User: My target is UPF0102 protein JJ950_11425 from Hyphomicrobiales, and I have a 75-residue minibinder for it.

Target: MADRQKAYRTGLQAEEIAARFLRSLGLEEIDRRARMAGGEIDLVVEDAETLVFVEVKARARLSDGVEAVSARQQSRIRAGLRAWLAAHDEDGARMASQNVRCDVVVVAPGHDPLHIPNAFSAAEDGGF

Starting binder: MTTEEEFDELSDMGAPLYEIKVDLEDRLEAAEEEGDEEAAERLREMLRELREIKEPLGARLTRVARRLHRERAAQ

Predicted starting complex, target first:
């Protein structure tokens, strides 16, 4: 019985697990697996003050997900978030009213997700 | 102890709490399927209380994870 329930839970996509966890923290999902010219964004979540671009890492152990996001990966994610804002914040209203940040959520079997807020800057040198 | 060892110990502390959460969630699903609303409400309350108990551990784990990340980035 417990093994069947664990198999059911491990069948959920890492993004769904992360989205449910972030919702429990008050961050509501507004986009998922958003395909942008600069790349795919795993999750976009928000509260009244903050727009959060989330990288979801699925790992065998939580500690394996506490790796630095490489400069190449950061650049790709930043390109994607700029494209997302261009498509969804055409008049700049979101940028005027919300802070933008990049988070990591690590998902591993048998554990609640690990949340690393502000894992890296949403802006590059002097950007945004 | 190393930051990684501290992280692993805190993570291991959380694993049994995660298993209790899963068990309570399974029981809640069964109560809802049977229409036993009294049991379902008690289970929802237990899950809320469990979440509150787990919150400080999660916060510590996040702080240790950020330290571990910084250490790994400096290598």
């Amino acid at each position: 019985m417990a093994d069947r329930q664990k198999a059911y839970r491990t069948g959920l996509q890492a993004e769904e697990i992360a989205a449910r966890f972030l919702r429990s923290l008050g961050l509501e999902e507004i986009d998922r697996r958003a395909r942008m010219a600069g790349g795919e964004i795993d999750l976009v979540v928000e509260d009244a003050e903050t727009l959060v671009f989330v990288e979801v890492k699925a790992r065998a152990r939580l500690s394996d997900g506490v790796e630095a996001v490489s400069a190449r990966q950061q650049s790709r994610i930043r390109a994607g978030l700029r494209a997302w804002l261009a498509a969804h914040d055409e008049d700049g209203a979101r940028m005027a009213s919300q802070n933008v940040r990049c988070d990591v959520v690590v998902v591993a079997p048998g554990h609640d997700p690990l949340h690393i807020p502000n894992a890296f800057s949403a802006a590059e040198d002097g950007g945004f | 102890m190393t930051t990684e060892e501290e992280f692993d110990e805190l993570s291991d502390m959380g694993a049994p709490l995660y298993e209790i959460k899963v068990d309570l969630e399974d029981r809640l699903e069964a109560a809802e399927e049977e229409g036993d609303e009294e049991a379902a409400e008690r289970l929802r309350e237990m899950l809320r209380e469990l979440r509150e108990i787990k919150e400080p551990l999660g916060a510590r784990l996040t702080r240790v994870a950020r330290r571990l990340h910084r250490e790994r980035a400096a290598q």

Where does the binder sit?

Model: Its two helices cover a site formed mainly by target residues Arg61 to Gln74 and Gly110 to Ala119. All structures and binding changes here are computed predictions, not measurements. Each trial is compared with the baseline, the best design so far.

User: Claim: Phe7Gly with Ala15Val makes a better binder than the start. Agree or disagree?

Model: Disagree; predicted binding is far worse. Binder Phe7 rests against target Leu62, Ser63, Val66 and Leu114, while binder Ala15 only grazes the target. The variant cannot be placed reliably. Glycine probably sacrifices that packing and loosens the first helix, though neither swap is tested alone.

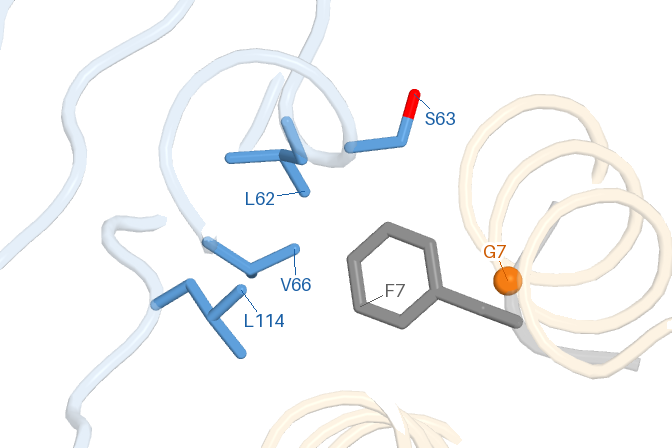
Phe7Gly, with the old side chain gray, the new residue orange, and target Leu62, Ser63, Val66 and Leu114 blue. The close-ups each come from a single predicted structure, whose polar contacts are dashed; the description keeps to bonds found in a majority of the models.

User: Assess whether Asp8Tyr with Tyr18Val is likely to gain or lose affinity.

Model: It is predicted to lose a great deal. Binder Tyr18 lies along the target's Gly110, His111 and Asp112 loop, and binder Asp8 brushes target Arg61 and Ser63. No dependable complex emerges afterward; valine may be too short to cover the loop.

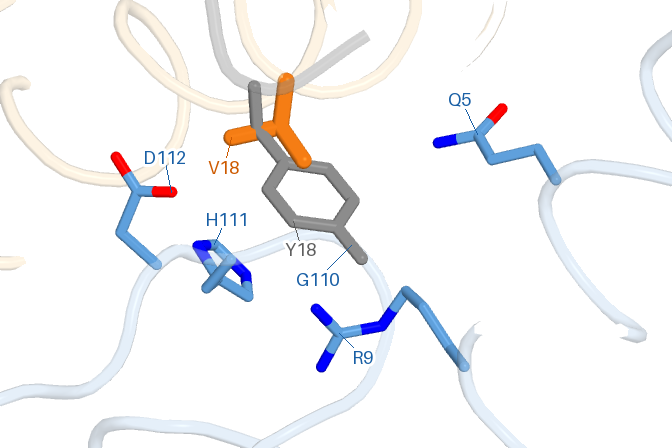
Tyr18Val beside target Gly110, His111 and Asp112.

User: Does the variant with Tyr18Trp, Glu19Arg and Arg72Phe bind less well than the baseline?

Model: Yes, less well, as modelled. Binder Trp18 keeps the loop contacts and hydrogen-bonds to target His111's backbone, while binder Arg19 finds no lasting partner. Binder position 72 trades a hydrogen bond to target Ser63's backbone for packing against target Val66 and Glu67. Any of these swaps could be responsible.

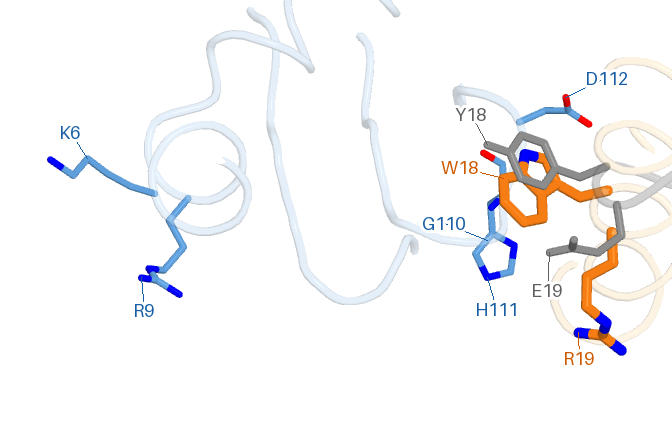
Tyr18Trp and Glu19Arg near target Gly110, His111 and Asp112.

User: In what direction, if any, would Lys21Arg move binding?

Model: Predicted binding stays put. Either positive side chain forms a salt bridge with target Asp112. The baseline keeps lysine.

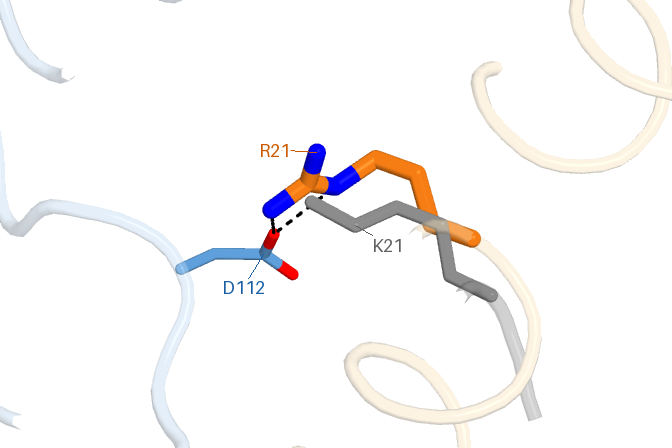
Lys21Arg beside target Asp112.

User: Is Tyr18Asn with Val22Trp harmful or helpful to the complex?

Model: Very harmful, by prediction. The ring covering the target loop disappears, and a bulky one replaces binder Val22 beside target Arg9. The variant's placement is too uncertain to reveal new contacts.

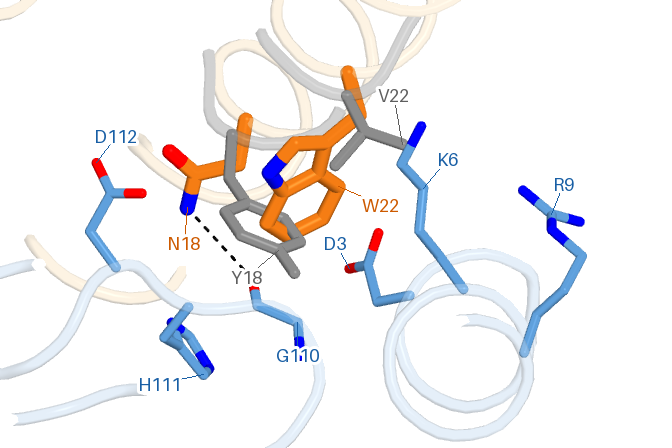
Val22Trp and Tyr18Asn near target Arg9, Gly110, His111 and Asp112.

User: Can I order Leu68Ser without worrying about losing binding?

Model: No, binding is expected to drop. Leu68, on the binder's second helix, leans on target Val66, whereas small, polar serine makes no lasting contact. Binder Arg72 also loses its hydrogen bond to target Ser63, suggesting that leucine steadies this end.

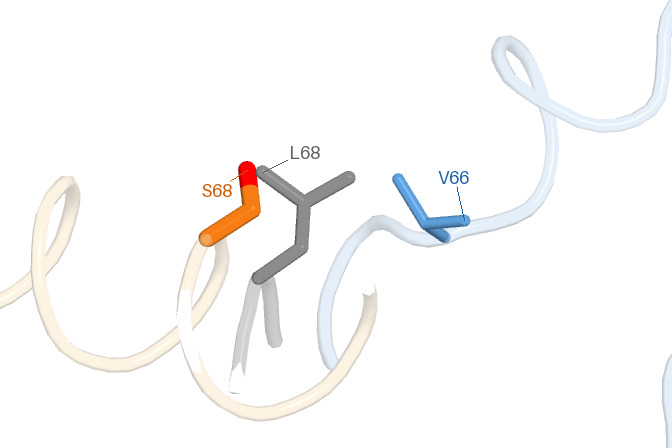
Leu68Ser beside target Val66.

User: Claim: Val22Trp alone beats the baseline. Agree or disagree?

Model: Disagree; it is predicted to bind worse. Both side chains contact target Arg9, so the contacts leave this unexplained. The milder loss suggests that Tyr18Asn adds its own damage in the paired trial.

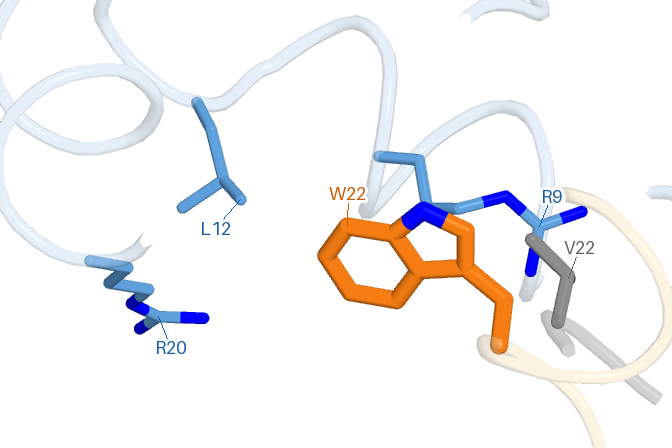
Val22Trp with target Arg9, Leu12 and Arg20.

User: Is Ser11Ala likely to gain or lose affinity?

Model: It is predicted to gain. Binder Ser11 hydrogen-bonds to target His111, whereas alanine just grazes target Leu62 and His111. Alanine's preference for helices, or the lower cost of shielding it from water, may outweigh that bond. Ala11 joins the baseline.

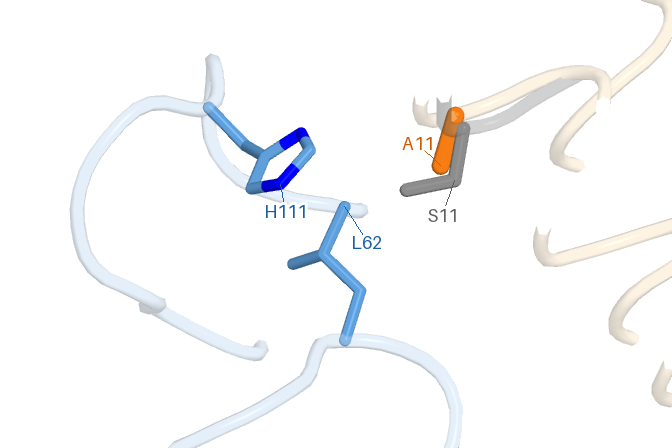
Ser11Ala near target Leu62 and His111.

User: Does His69Tyr bind less well than this baseline?

Model: No, just as well, by prediction. Tyrosine keeps histidine's contact with target Ala68 and adds target Glu67. Binder Tyr18 reaches target Arg4, and binder Arg72 bonds to target Val66's backbone. The extra contacts bring no clear benefit, so histidine stays.

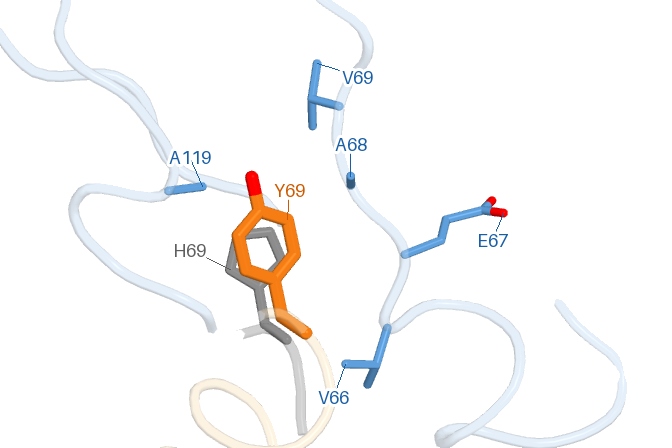
His69Tyr near target Val66, Glu67 and Ala68.

User: Which way, if any, would Tyr18Phe with His69Ile move binding?

Model: Sharply upward, as computed. Binder Phe18 covers the same loop without a hydroxyl. Binder Ile69 spreads across target Val66, Glu67 and Ala68, and binder Arg72 gains a hydrogen bond to target Val66's backbone. Less polar packing may suit both spots, though the credit cannot be divided. Both swaps enter the baseline.

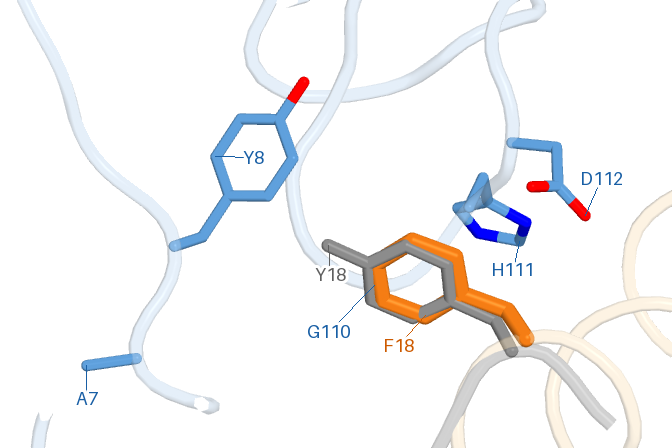
Tyr18Phe beside target Gly110, His111 and Asp112.

User: Are Asp8Gln, Thr62Val and Ile69Met together harmful or helpful?

Model: Very harmful, as modelled. Binder Val62 lacks the hydroxyl of threonine, and the hydrogen bond to target His115's backbone disappears. Binder Met69 shifts to target Ile116 and Ala119, binder Gln8 remains peripheral, and binder Ala11 loses a backbone hydrogen bond to target His111. Releasing the target strand at His115 is one plausible cause.

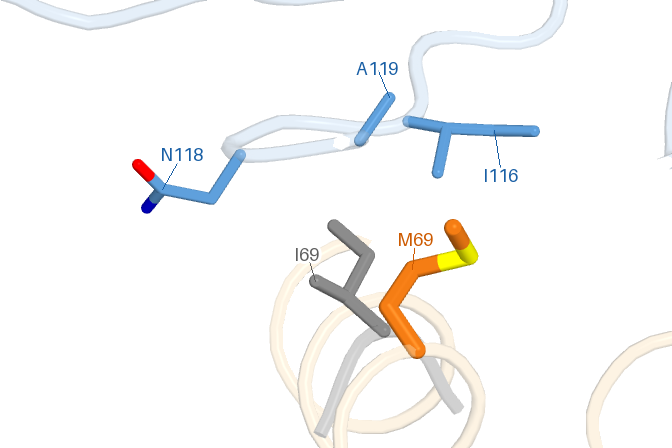
Ile69Met near target Ile116, Asn118 and Ala119, with the old binder overlaid on the new pose.

User: Can I order Asp23His without risking binding?

Model: Yes, predicted binding holds steady. Neither side chain consistently reaches the target, and the baseline is unchanged.

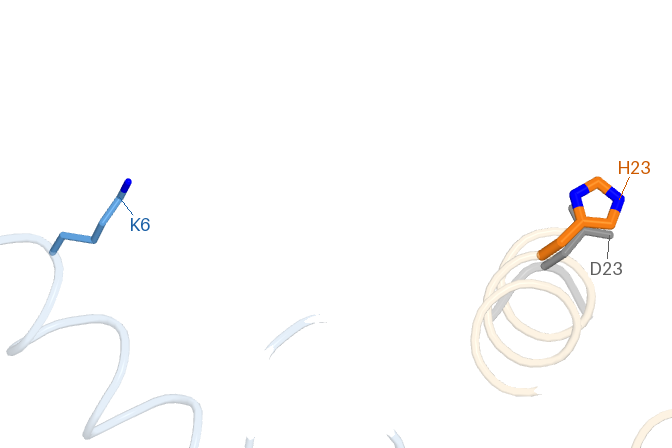
Asp23His with target Lys6.

User: Claim: Phe18Arg improves on the baseline. Agree or disagree?

Model: Disagree; modelled binding is worse. Arginine touches the same loop residues and even hydrogen-bonds to target His111's backbone. A compact, flat ring seems to suit this surface better than a flexible, charged chain.

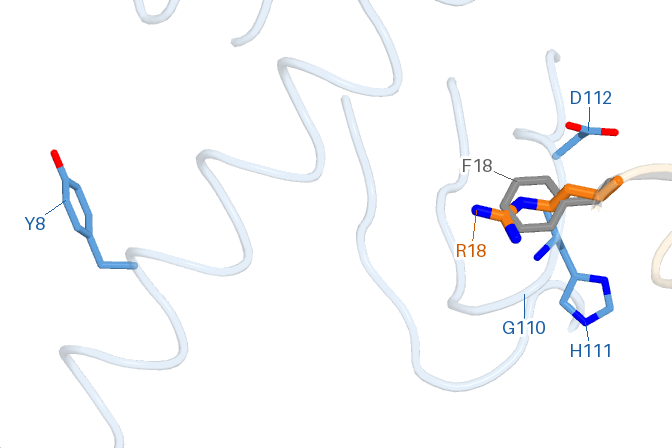
Phe18Arg near target Tyr8, Gly110, His111 and Asp112.

User: Assess whether Lys21Arg, Glu29Ala and Arg66Ala together gain or lose affinity.

Model: They are expected to lose it. Binder Arg21 keeps the salt bridge, and binder position 29 stays off the interface. Binder Ala66 gives up arginine's packing and hydrogen bond at target Pro117, while binder Leu61 slips off target Leu114. Since Lys21Arg alone is neutral, Arg66Ala is the likeliest cause.

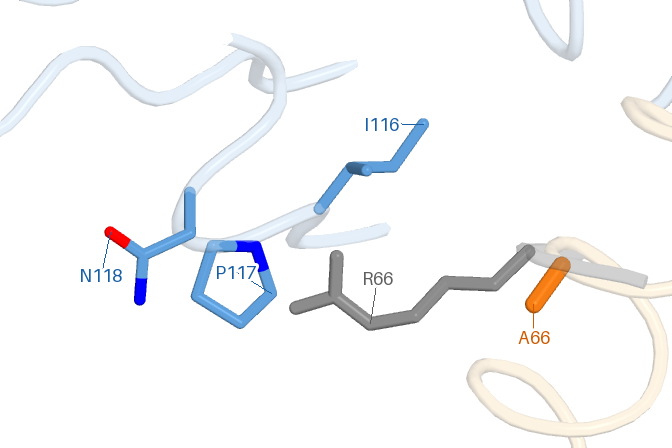
Arg66Ala near target Ile116, Pro117 and Asn118.

User: Does Glu4Lys with Arg63Glu bind less well?

Model: No, predicted binding is about equal. Binder Lys4 newly reaches target Glu67, while binder position 63 remains out of contact. Binder Ala65 and Ile69 exchange some contacts for target Ile116, and binder Ala11 loses its backbone bond. Gains and losses may cancel; neither swap is kept.

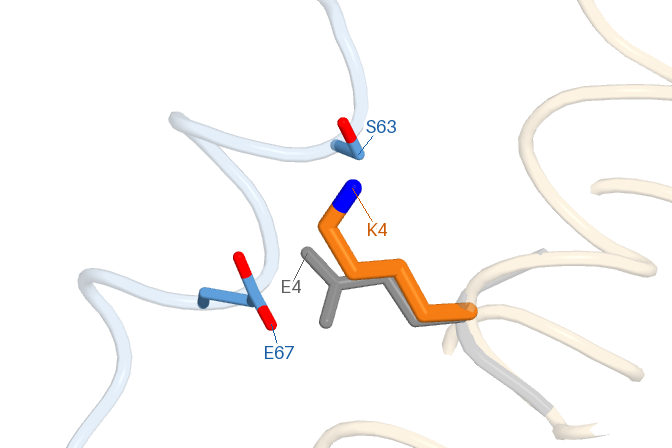
Glu4Lys near target Ser63 and Glu67, with the old binder overlaid on the new pose.

User: In what direction would Glu29Leu with Arg51Phe move binding?

Model: Neither way, as computed. Binder Leu29 stays clear of the target, and binder position 51 goes from skimming target Ser24 to resting on target Leu25. Binder Ala11's backbone bond goes again, so it appears dispensable. The baseline stands.

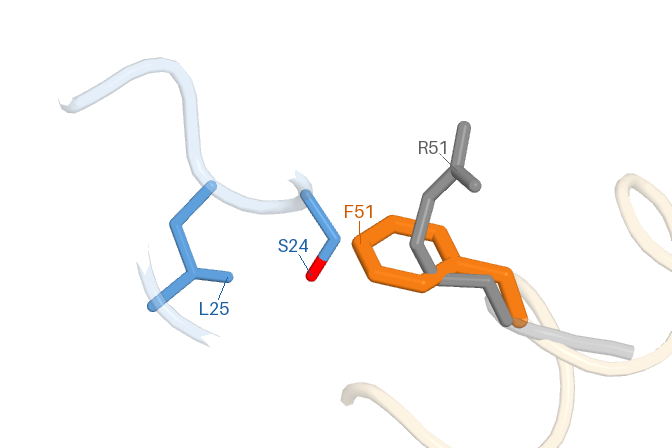
Arg51Phe beside target Ser24 and Leu25.

User: Are Ala15Val, Phe18Lys and Arg72Phe harmful or helpful together?

Model: The prediction is very harmful. Binder Val15 and Lys18 both engage target His111, but position 18 loses target Gly110, and binder Lys21 loses its salt bridge to target Asp112. Binder Phe72 cannot make arginine's hydrogen bonds to the backbone of target Ser63 and Val66. Both patches probably suffer.

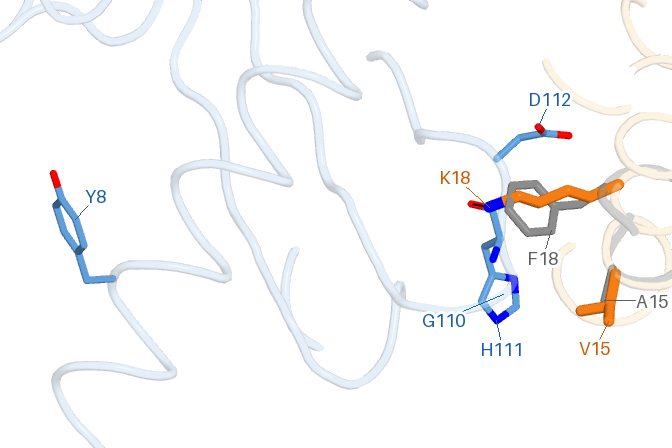
Phe18Lys and Ala15Val near target Gly110, His111 and Asp112.

User: Can I order Phe18Ser with Val22Met and keep binding?

Model: No, predicted binding drops steeply. Binder Ser18 hydrogen-bonds to target Asp112 but no longer covers the loop, and binder Met22 only brushes target Arg9. Binder Lys21's salt bridge breaks again, so the ring may help support it.

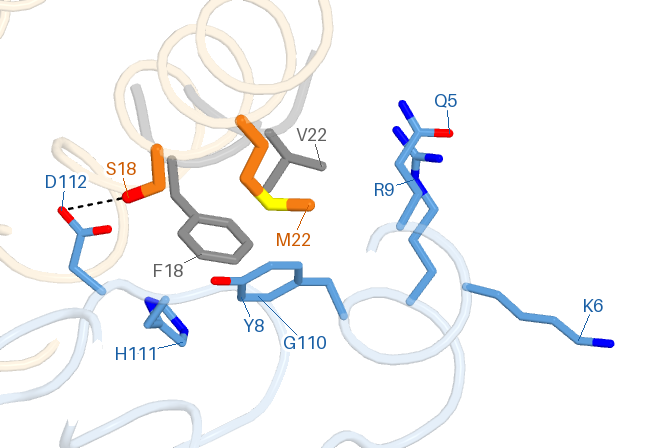
Phe18Ser and Val22Met near target Arg9, Gly110, His111 and Asp112.

User: Claim: Glu4Lys, Phe7Ile and Arg66Lys together make a better binder. Agree or disagree?

Model: Agree, it is predicted to bind better. Binder Lys4 forms salt bridges with target Asp64 and Glu67, acids that would tend to repel glutamate. Binder Ile7 retains target Ser63 and Val66 but releases Leu62 and Leu114. Binder Lys66 keeps the bond to target Pro117 and contacts target Ile116. The binder also shifts, bringing its Ala65 onto target Ile116 and its Ile69 onto target Val69. Charge pairing may help, but Glu4Lys also appears in a neutral trial, so no single swap earns the credit. All three are kept.

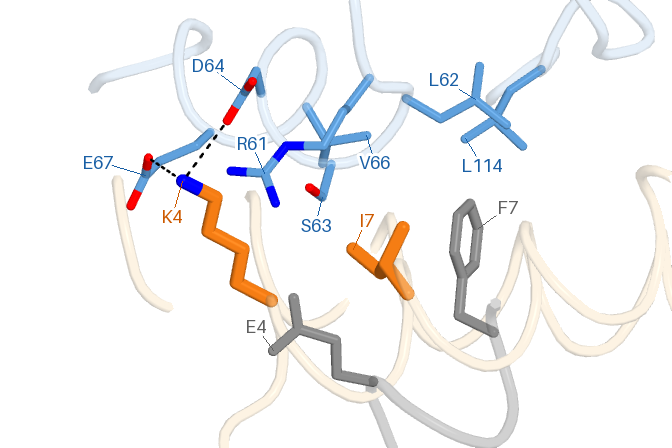
Phe7Ile and Glu4Lys near target Ser63, Asp64, Val66 and Glu67.

User: Which design is best overall?

Model: The one carrying Glu4Lys, Phe7Ile, Ser11Ala, Tyr18Phe, Arg66Lys and His69Ile. Its predicted binding is far better than the start's, with a confidently modelled interface.

Final binder: MTTKEEIDELADMGAPLFEIKVDLEDRLEAAEEEGDEEAAERLREMLRELREIKEPLGARLTRVAKRLIRERAAQ

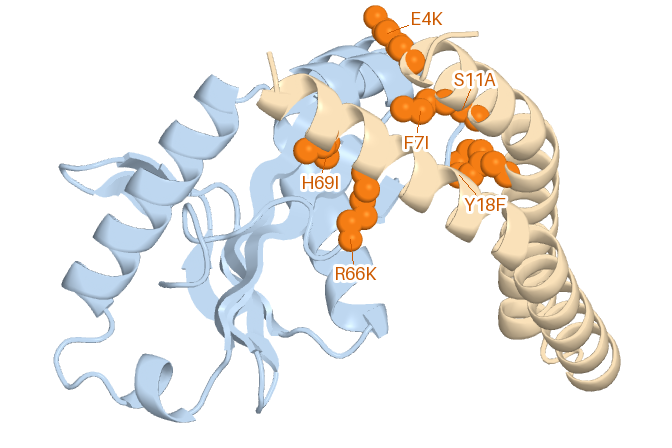
The final complex, with the target pale blue, the binder pale orange and side chains changed from the start as orange spheres.

User: What does this target want from a binder?

Model: The predictions favor nonpolar packing in two areas. One is the target's Gly110 to Asp112 loop, covered by binder Phe18, with a small alanine nearby at position 11. The other surrounds target Val66, Leu114 and Ile116, and is met by binder Ile7, Leu61, Ala65, Leu68 and Ile69.

Around these, they favor complementary charges: binder Lys21 and Lys54 at target Asp112, binder Lys4 at target Asp64 and Glu67, and binder Asp8 at target Arg61. Binder Thr62, Lys66 and Arg72 supply hydrogen bonds to the target's backbone.

On the binder, single swaps argue against arginine at 18, tryptophan at 22 and serine at 68. Combined swaps warn, less directly, against glycine at 7, small or charged residues at 18, and removing the hydrogen-bond donors at 62, 66 and 72.